The binder covered a mostly helical surface of a DUF2267 domain-containing protein from Bradyrhizobium, where exposed phenylalanine, tyrosine and proline rings lay among charged side chains. It was a 70-residue minibinder that met this surface with two helices and a loop. All structures and outcomes here were computed, with each variant judged on its predicted interface and none measured at the bench.

Target sequence: MTGKKPVELLAPHARANPTLESAEAEAMFRKFMSGEFSYDEISNRPDSPAYASAEVLATILPLMIDEWLARDDMENFLIYPMLAAVDPEEEGRNWKAERTQELTKLVDHEAVEKILKLVAAARVDPPIPMDELDRIAAFWNSKLGSRGSPA

Starting binder: SEEENMDPVVGEYVGKLRKTLESKIRRARKAANKAAALEDIREFKERARKYLEQKGLNEIVKEFEGMTVN

This is the structural model for those sequences.
């Protein structure tokens, strides 16, 4: 497809500093983007979503959430990068805020609903502070366009 | 130290695991069913140990092993 822009697999920080870990993550993401998503494979590399581009996250985050919820997989360490990917104020790095903003442009309403379900499920045994879960929920609720308040 | 020299992605991930373990320990101190809370901590530590050993972070394995309810 000559008019199609190649999909970036890695976040800018990972592209700037290639490592064996980011190369392995990139190979896995390439496979996932071709339609071969594997929850078990990414569960074995639970830090790997931190290397992912917004485009990769837009594809795999709904899939990870579906599996996490379906399995009631509260002990799966993937919860950390999943919540980090959707947190508009994750501290310390400009690229995270940019990636989250790009993600809002790439996901549909169904994916936003899944993100909110993930946050709700996480409140049962919170892996991060409740105020962080609250800000994530508020941010993504605003993306549904459901509001009763005037500007 | 191991933490000062590790990949920032890995370091941040370790930090989140540490915070979760601290939270589980605090909840276990207050738990009505303390045996279940202690088993939860044991299982979490085992999963964390496997990850940390895979990354070669043996000092952090020892740190997590020393984090107890008492």

The first variant changed binder aspartate 7 to histidine and lysine 55 to arginine. Asp7, in the loop, hydrogen-bonded to target Tyr51 and lay near the like-charged Glu21, while Lys55 on helix 2 formed a salt bridge with target Asp47. The pair scored far below the start. No reliable complex was predicted, so the damage could not be traced to either mutation.

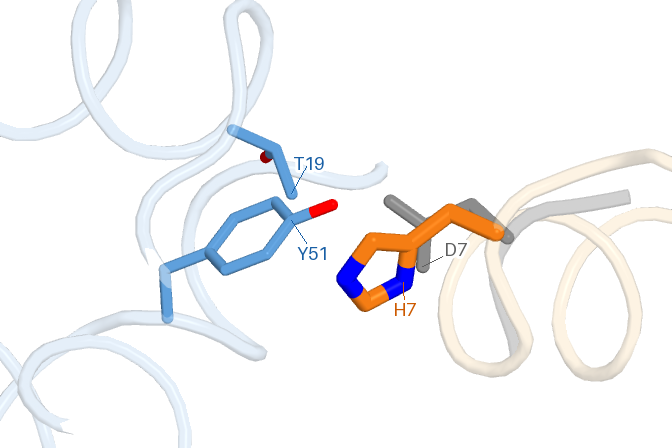
Aspartate 7 to histidine near target Thr19 and Tyr51, with the old side chain gray, the new one orange and target residues blue. In every panel, a dashed line is a polar contact in that particular model; the description keeps to bonds found in a majority of the models.

Next came arginine 47 to phenylalanine on helix 2. The arginine lay against target Glu75 and Phe77 and hydrogen-bonded to the Glu75 backbone. This variant also scored far below the start, and its placement on the target was uncertain. A phenyl ring can neither donate that bond nor complement an acidic neighbour, which probably mattered.

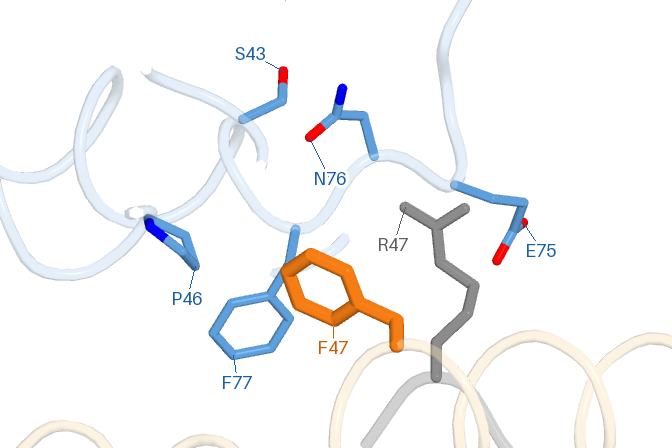
Arginine 47 to phenylalanine beside target Glu75, Asn76 and Phe77.

Binder tyrosine 51 to lysine replaced a helix 2 ring that rested on target Pro46 and Asp47 and hydrogen-bonded to the latter. The score fell far below the start's, with no dependable docking. Although lysine could in principle pair with the aspartate, charge was apparently no substitute for the broad ring and its hydroxyl.

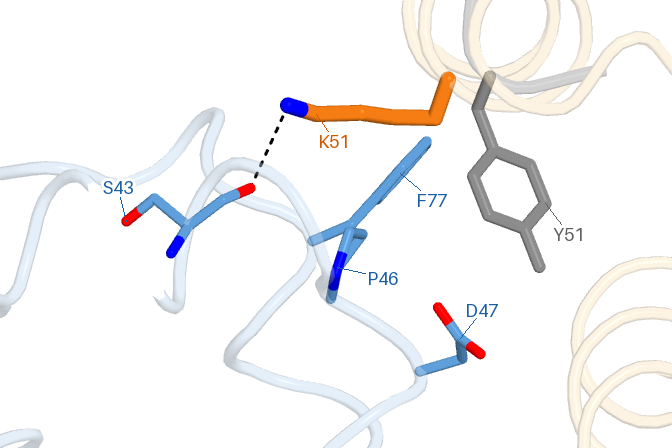
Binder tyrosine 51 to lysine beside target Pro46, Asp47 and Phe77.

On helix 1, threonine 20 to glutamine altered a residue that touched and hydrogen-bonded to target Tyr80. It scored about level with the start and was not kept. The glutamine only grazed target Tyr80, Pro126 and Pro127, suggesting that the threonine's bond was dispensable.

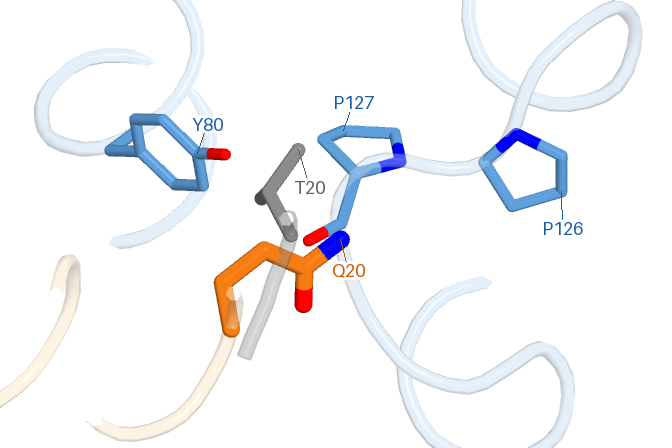
Threonine 20 to glutamine near target Tyr80, Pro126 and Pro127.

Glutamate 12 to alanine came with tyrosine 13 to isoleucine, both on helix 1. Glu12 formed salt bridges with target Arg93 and Lys96, close to Glu90; Tyr13 covered target Pro46 and Asp47 and hydrogen-bonded to the Phe77 backbone. Together they scored far below the start, and the binder could not be placed with confidence. Losing the charge, the ring or both may have been responsible.

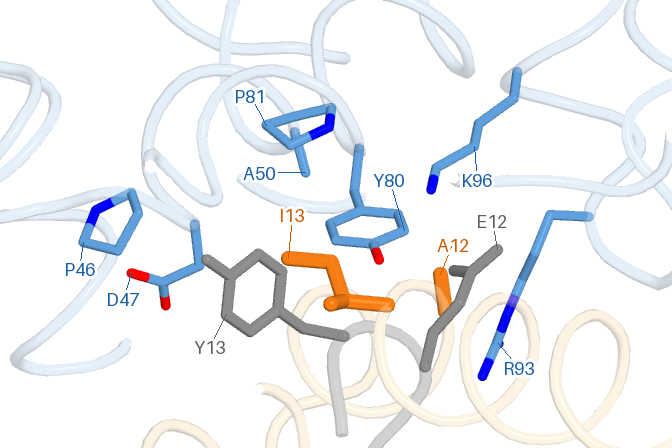
Glutamate 12 to alanine and tyrosine 13 to isoleucine, with target Pro46, Asp47, Arg93 and Lys96.

Another variant combined glutamate 12 to glutamine with lysine 16 to glycine. One turn along from Glu12 and its salt bridges, Lys16 leaned on target Tyr80 and paired with Glu90. The result was far below the start, again without a trustworthy complex. Both charges were gone, and glycine may also have loosened the helix.

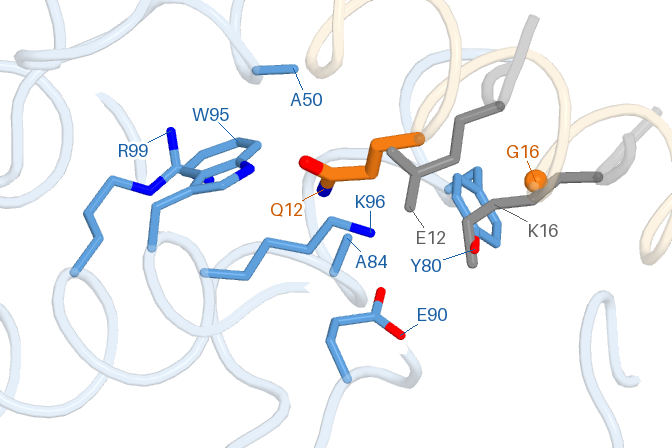
Glutamate 12 to glutamine and lysine 16 to glycine, with target Tyr80, Glu90 and Lys96.

Phenylalanine 44 to alanine shortened a helix 2 side chain that sat against target Phe77. On its own it scored far below the start and left no convincing binding mode. A methyl group presumably could not cover the target's ring, and may have supported the binder's own core less well.

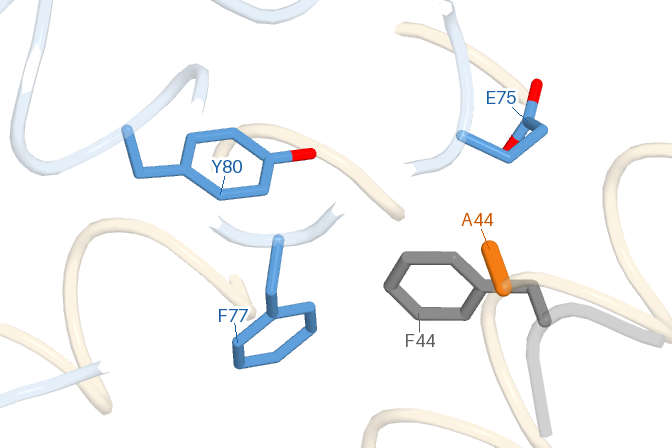
Phenylalanine 44 to alanine near target Glu75, Phe77 and Tyr80.

Proline 8 to tryptophan and glutamine 54 to leucine changed two peripheral residues, which brushed target Arg93 and Asn44 respectively. The score was essentially unchanged, and neither was retained. Trp8 lay against target His13, Arg93 and Trp95, Leu54 still skimmed Asn44, and binder Lys55 gained a salt bridge to target Glu21. Extra contact at the rim evidently did not guarantee a gain.

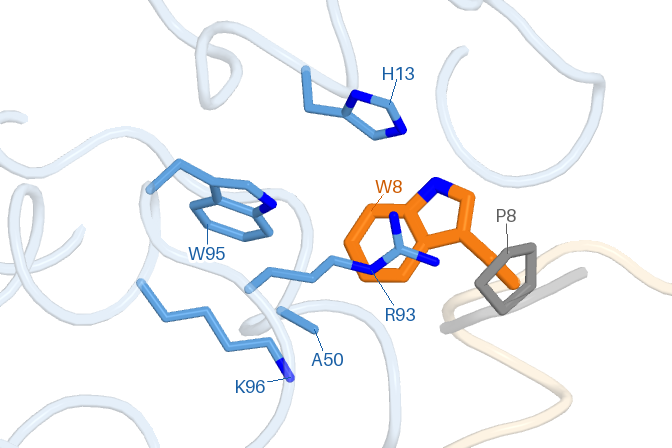
Proline 8 to tryptophan near target His13, Arg93 and Trp95.

Aspartate 7 to tyrosine and proline 8 to glutamine replaced the hydrogen-bond partner of target Tyr51 and the light contact with Arg93. This variant scored below the start. Neither new side chain held a consistent contact, and the links from binder Glu12 to target Arg93 and from binder Tyr51 to target Asp47 lost their salt bridge and hydrogen bond respectively. Altering the entry to helix 1 may have shifted how the binder sat.

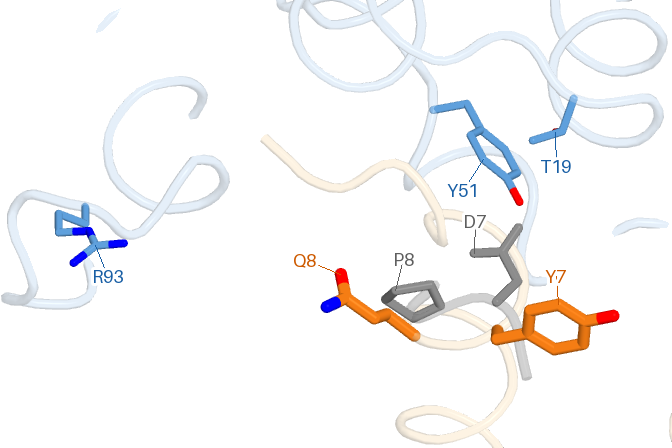
Aspartate 7 to tyrosine and proline 8 to glutamine, with target Thr19, Tyr51 and Arg93.

Lysine 16 to tryptophan was paired with arginine 47 to asparagine. The lysine had contacted target Tyr80 and Glu90, the arginine Glu75 and Phe77. The combination scored above the start and became the working design. Trp16 spread over target Phe77, Ile79 and Tyr80 and hydrogen-bonded to the Pro127 backbone, while Asn47 kept only Phe77. Binder Glu12 traded its bridge to target Arg93 for a hydrogen bond to Tyr80. A large indole on this aromatic patch seemed the likelier source of the gain, though it was not tested alone.

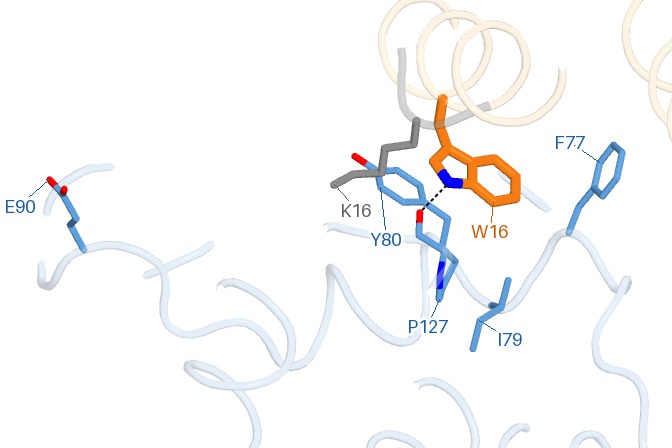
Lysine 16 to tryptophan among target Phe77, Ile79, Tyr80, Glu90 and Pro127.

On that background, leucine 17 to isoleucine and phenylalanine 44 to methionine changed two residues touching target Phe77. They scored below the working design. Both replacements still reached that ring, but binder Trp16 lost it, along with the bond to target Pro127. Shape probably mattered here as well as hydrophobicity.

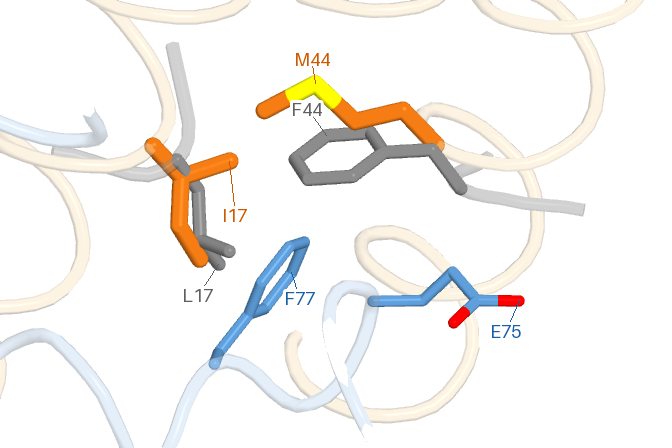
Leucine 17 to isoleucine and phenylalanine 44 to methionine, with target Glu75 and Phe77.

Glycine 11 to alanine was then combined with asparagine 47 to arginine. Gly11 made no lasting target contact, and Asn47 touched only target Phe77. Scoring above the working design, this variant took its place. The restored arginine regained its packing and backbone hydrogen bond with target Glu75, a plausible source of the gain. Ala11 stayed off the target but may have steadied helix 1.

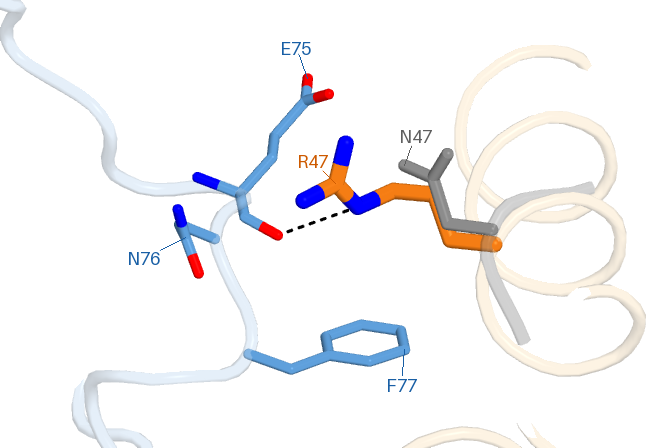
Asparagine 47 to arginine beside target Glu75, Asn76 and Phe77.

Glutamate 12 to glutamine and arginine 47 to glutamate followed. Glu12 now bridged to target Lys96 and touched and hydrogen-bonded to Tyr80, while Arg47 held target Glu75 and Phe77. The variant scored far below the working design. Gln12 met Lys96 without a salt bridge, and Glu47 retained only Phe77. Both sites probably suffered, one losing a charge pair and the other bringing an acid toward target Glu75.

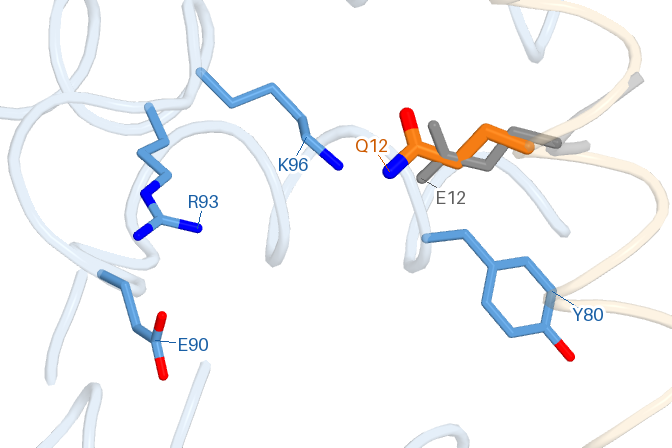
Glutamate 12 to glutamine near target Tyr80, Glu90, Arg93 and Lys96.

Glutamate 12 to isoleucine changed that same partner of target Tyr80 and Lys96, this time alone. Its score landed far below the working design's. Ile12 touched target Trp95 instead, and binder Tyr13 lost contact with target Tyr80. A hydrophobic contact apparently could not replace the carboxylate's interactions.

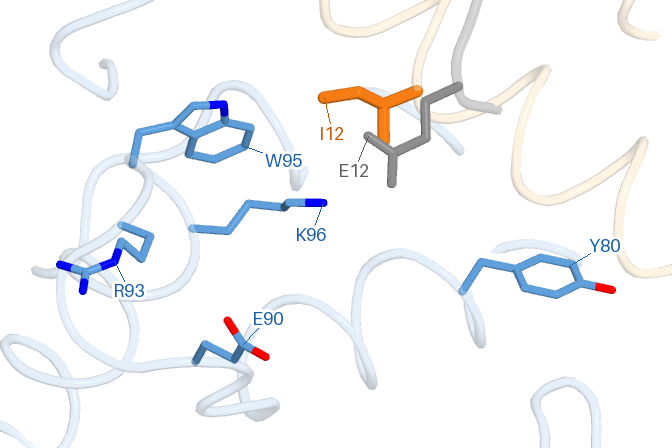
Glutamate 12 to isoleucine near target Tyr80, Trp95 and Lys96.

Proline 8 to glutamine and glutamine 54 to glutamate involved one residue with no stable target contact and another that grazed target Asn44 and Arg45. The pair scored far below the working design. Gln8 found no partner, Glu54 still brushed Asn44, and binder Trp16 slid from target Phe77 toward Pro81 and Ala84. These contacts did not explain so large a drop.

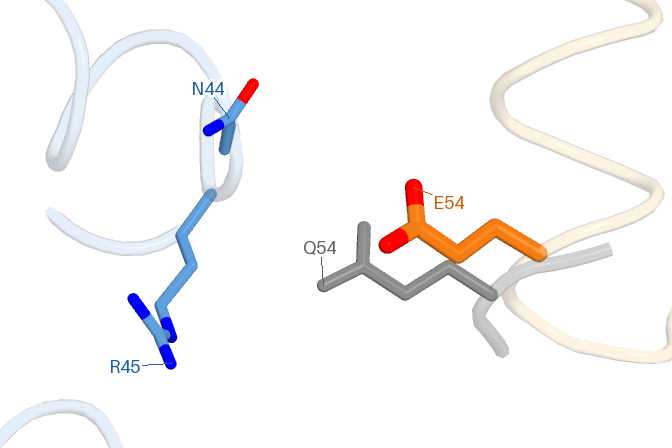
Glutamine 54 to glutamate near target Asn44 and Arg45.

Valine 9 to alanine came with phenylalanine 44 to leucine. Val9, on helix 1, nestled against target Ala50 and Tyr51, and Phe44 against target Phe77. This variant finished far below the working design. Ala9 kept only the tyrosine, while Leu44 still reached Phe77. Smaller side chains likely left looser packing, though the two effects could not be separated.

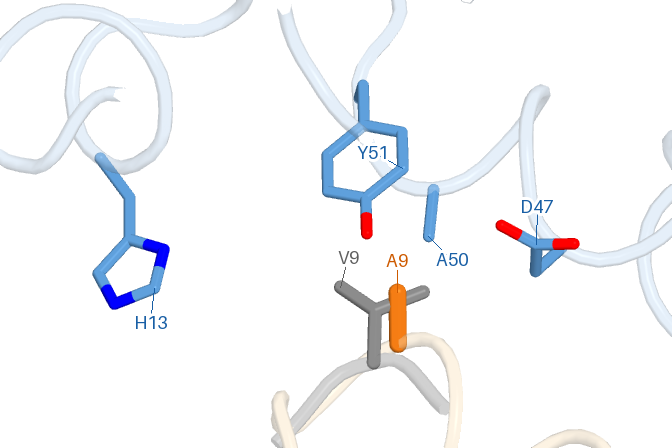
Valine 9 to alanine near target Asp47, Ala50 and Tyr51.

Glutamate 12 to aspartate was joined by glutamate 43 to methionine. Glu12 engaged target Tyr80 and Lys96, and Glu43 on helix 2 sat near the like-charged target Glu75. They scored on a par with the working design and were not carried forward. Asp12 preserved both the hydrogen bond and the salt bridge, suggesting that charge mattered more than length. Met43 had no regular partner, and removing the possible repulsion brought no visible benefit.

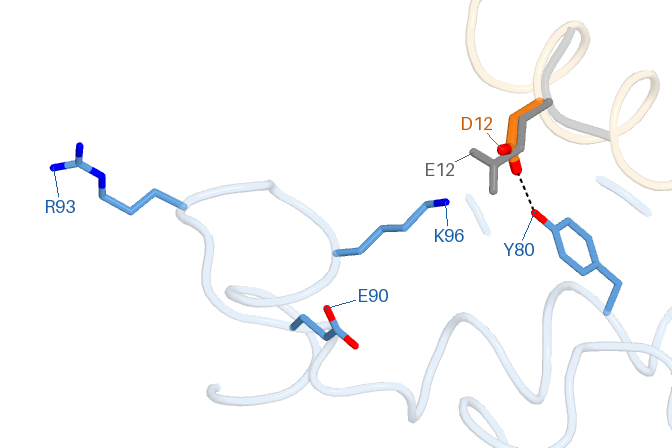
Glutamate 12 to aspartate near target Tyr80, Arg93 and Lys96.

Tyrosine 13 to methionine replaced a ring lying among target Pro46, Asp47, Phe77 and Tyr80. It scored above the working design and was kept. Met13 touched the same four residues, and binder Leu17 gained target Tyr80, so the flexible chain may have fitted this hollow more comfortably. Binder Glu12 lost its bond to Tyr80, and Trp16 left target Phe77 and Pro127 for Pro81 and Ala84. Those shifts, like Leu17's, had also appeared in lower-scoring variants and could not alone explain the gain.

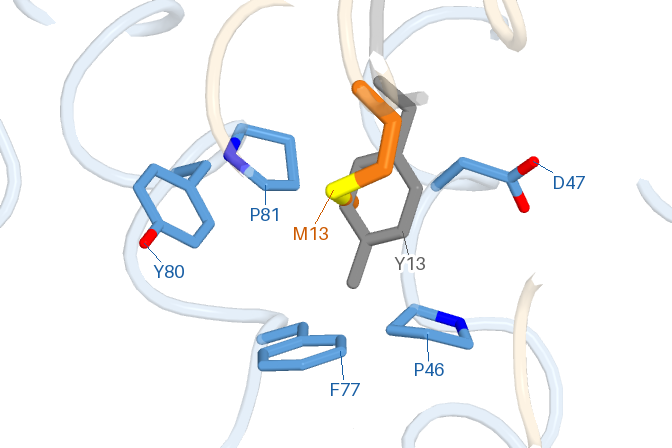
Tyrosine 13 to methionine among target Pro46, Asp47, Phe77 and Tyr80.

That variant was the best overall, scoring far above the start with a confidently predicted interface. It carried glycine 11 to alanine, tyrosine 13 to methionine and lysine 16 to tryptophan, with arginine back at position 47.

Final binder: SEEENMDPVVAEMVGWLRKTLESKIRRARKAANKAAALEDIREFKERARKYLEQKGLNEIVKEFEGMTVN

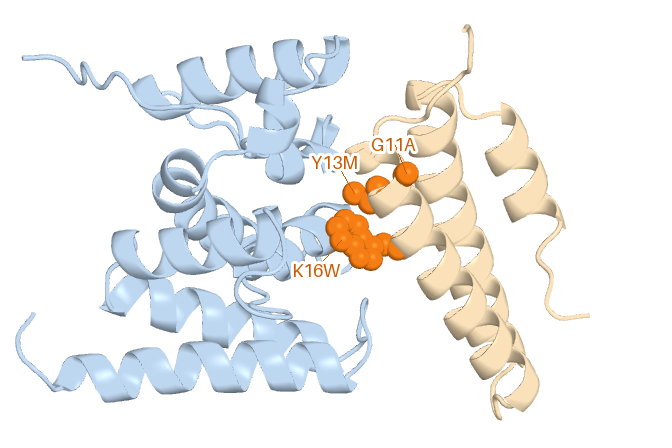
The final complex, with the target pale blue, the binder pale orange and side chains that differ from the start as orange spheres.

The predictions favored a binder that enclosed target Phe77 and Tyr80 in well-fitted hydrophobic side chains: methionine at 13, tryptophan at 16, leucine at 17 and phenylalanine at 44. Alongside these they favored binder Tyr51 over target Pro46 and Asp47, and binder Val9 against target Ala50 and Tyr51, although positions 9, 16 and 17 were only ever changed together with another position. The preferred charges were an acid at binder position 12, facing target Lys96, and arginine at 47, reaching target Glu75.

They disfavored shrinking the hydrophobic anchors, removing the acid at 12, or putting lysine at 51, phenylalanine at 47 or, less certainly, glutamate there. Binder Asp7 and Lys55 were safest left alone, and both variants with glutamine at 8 lost ground. Added bulk at the rim brought no predicted gain in binding, whereas every improvement involved a residue touching the target's central aromatic patch.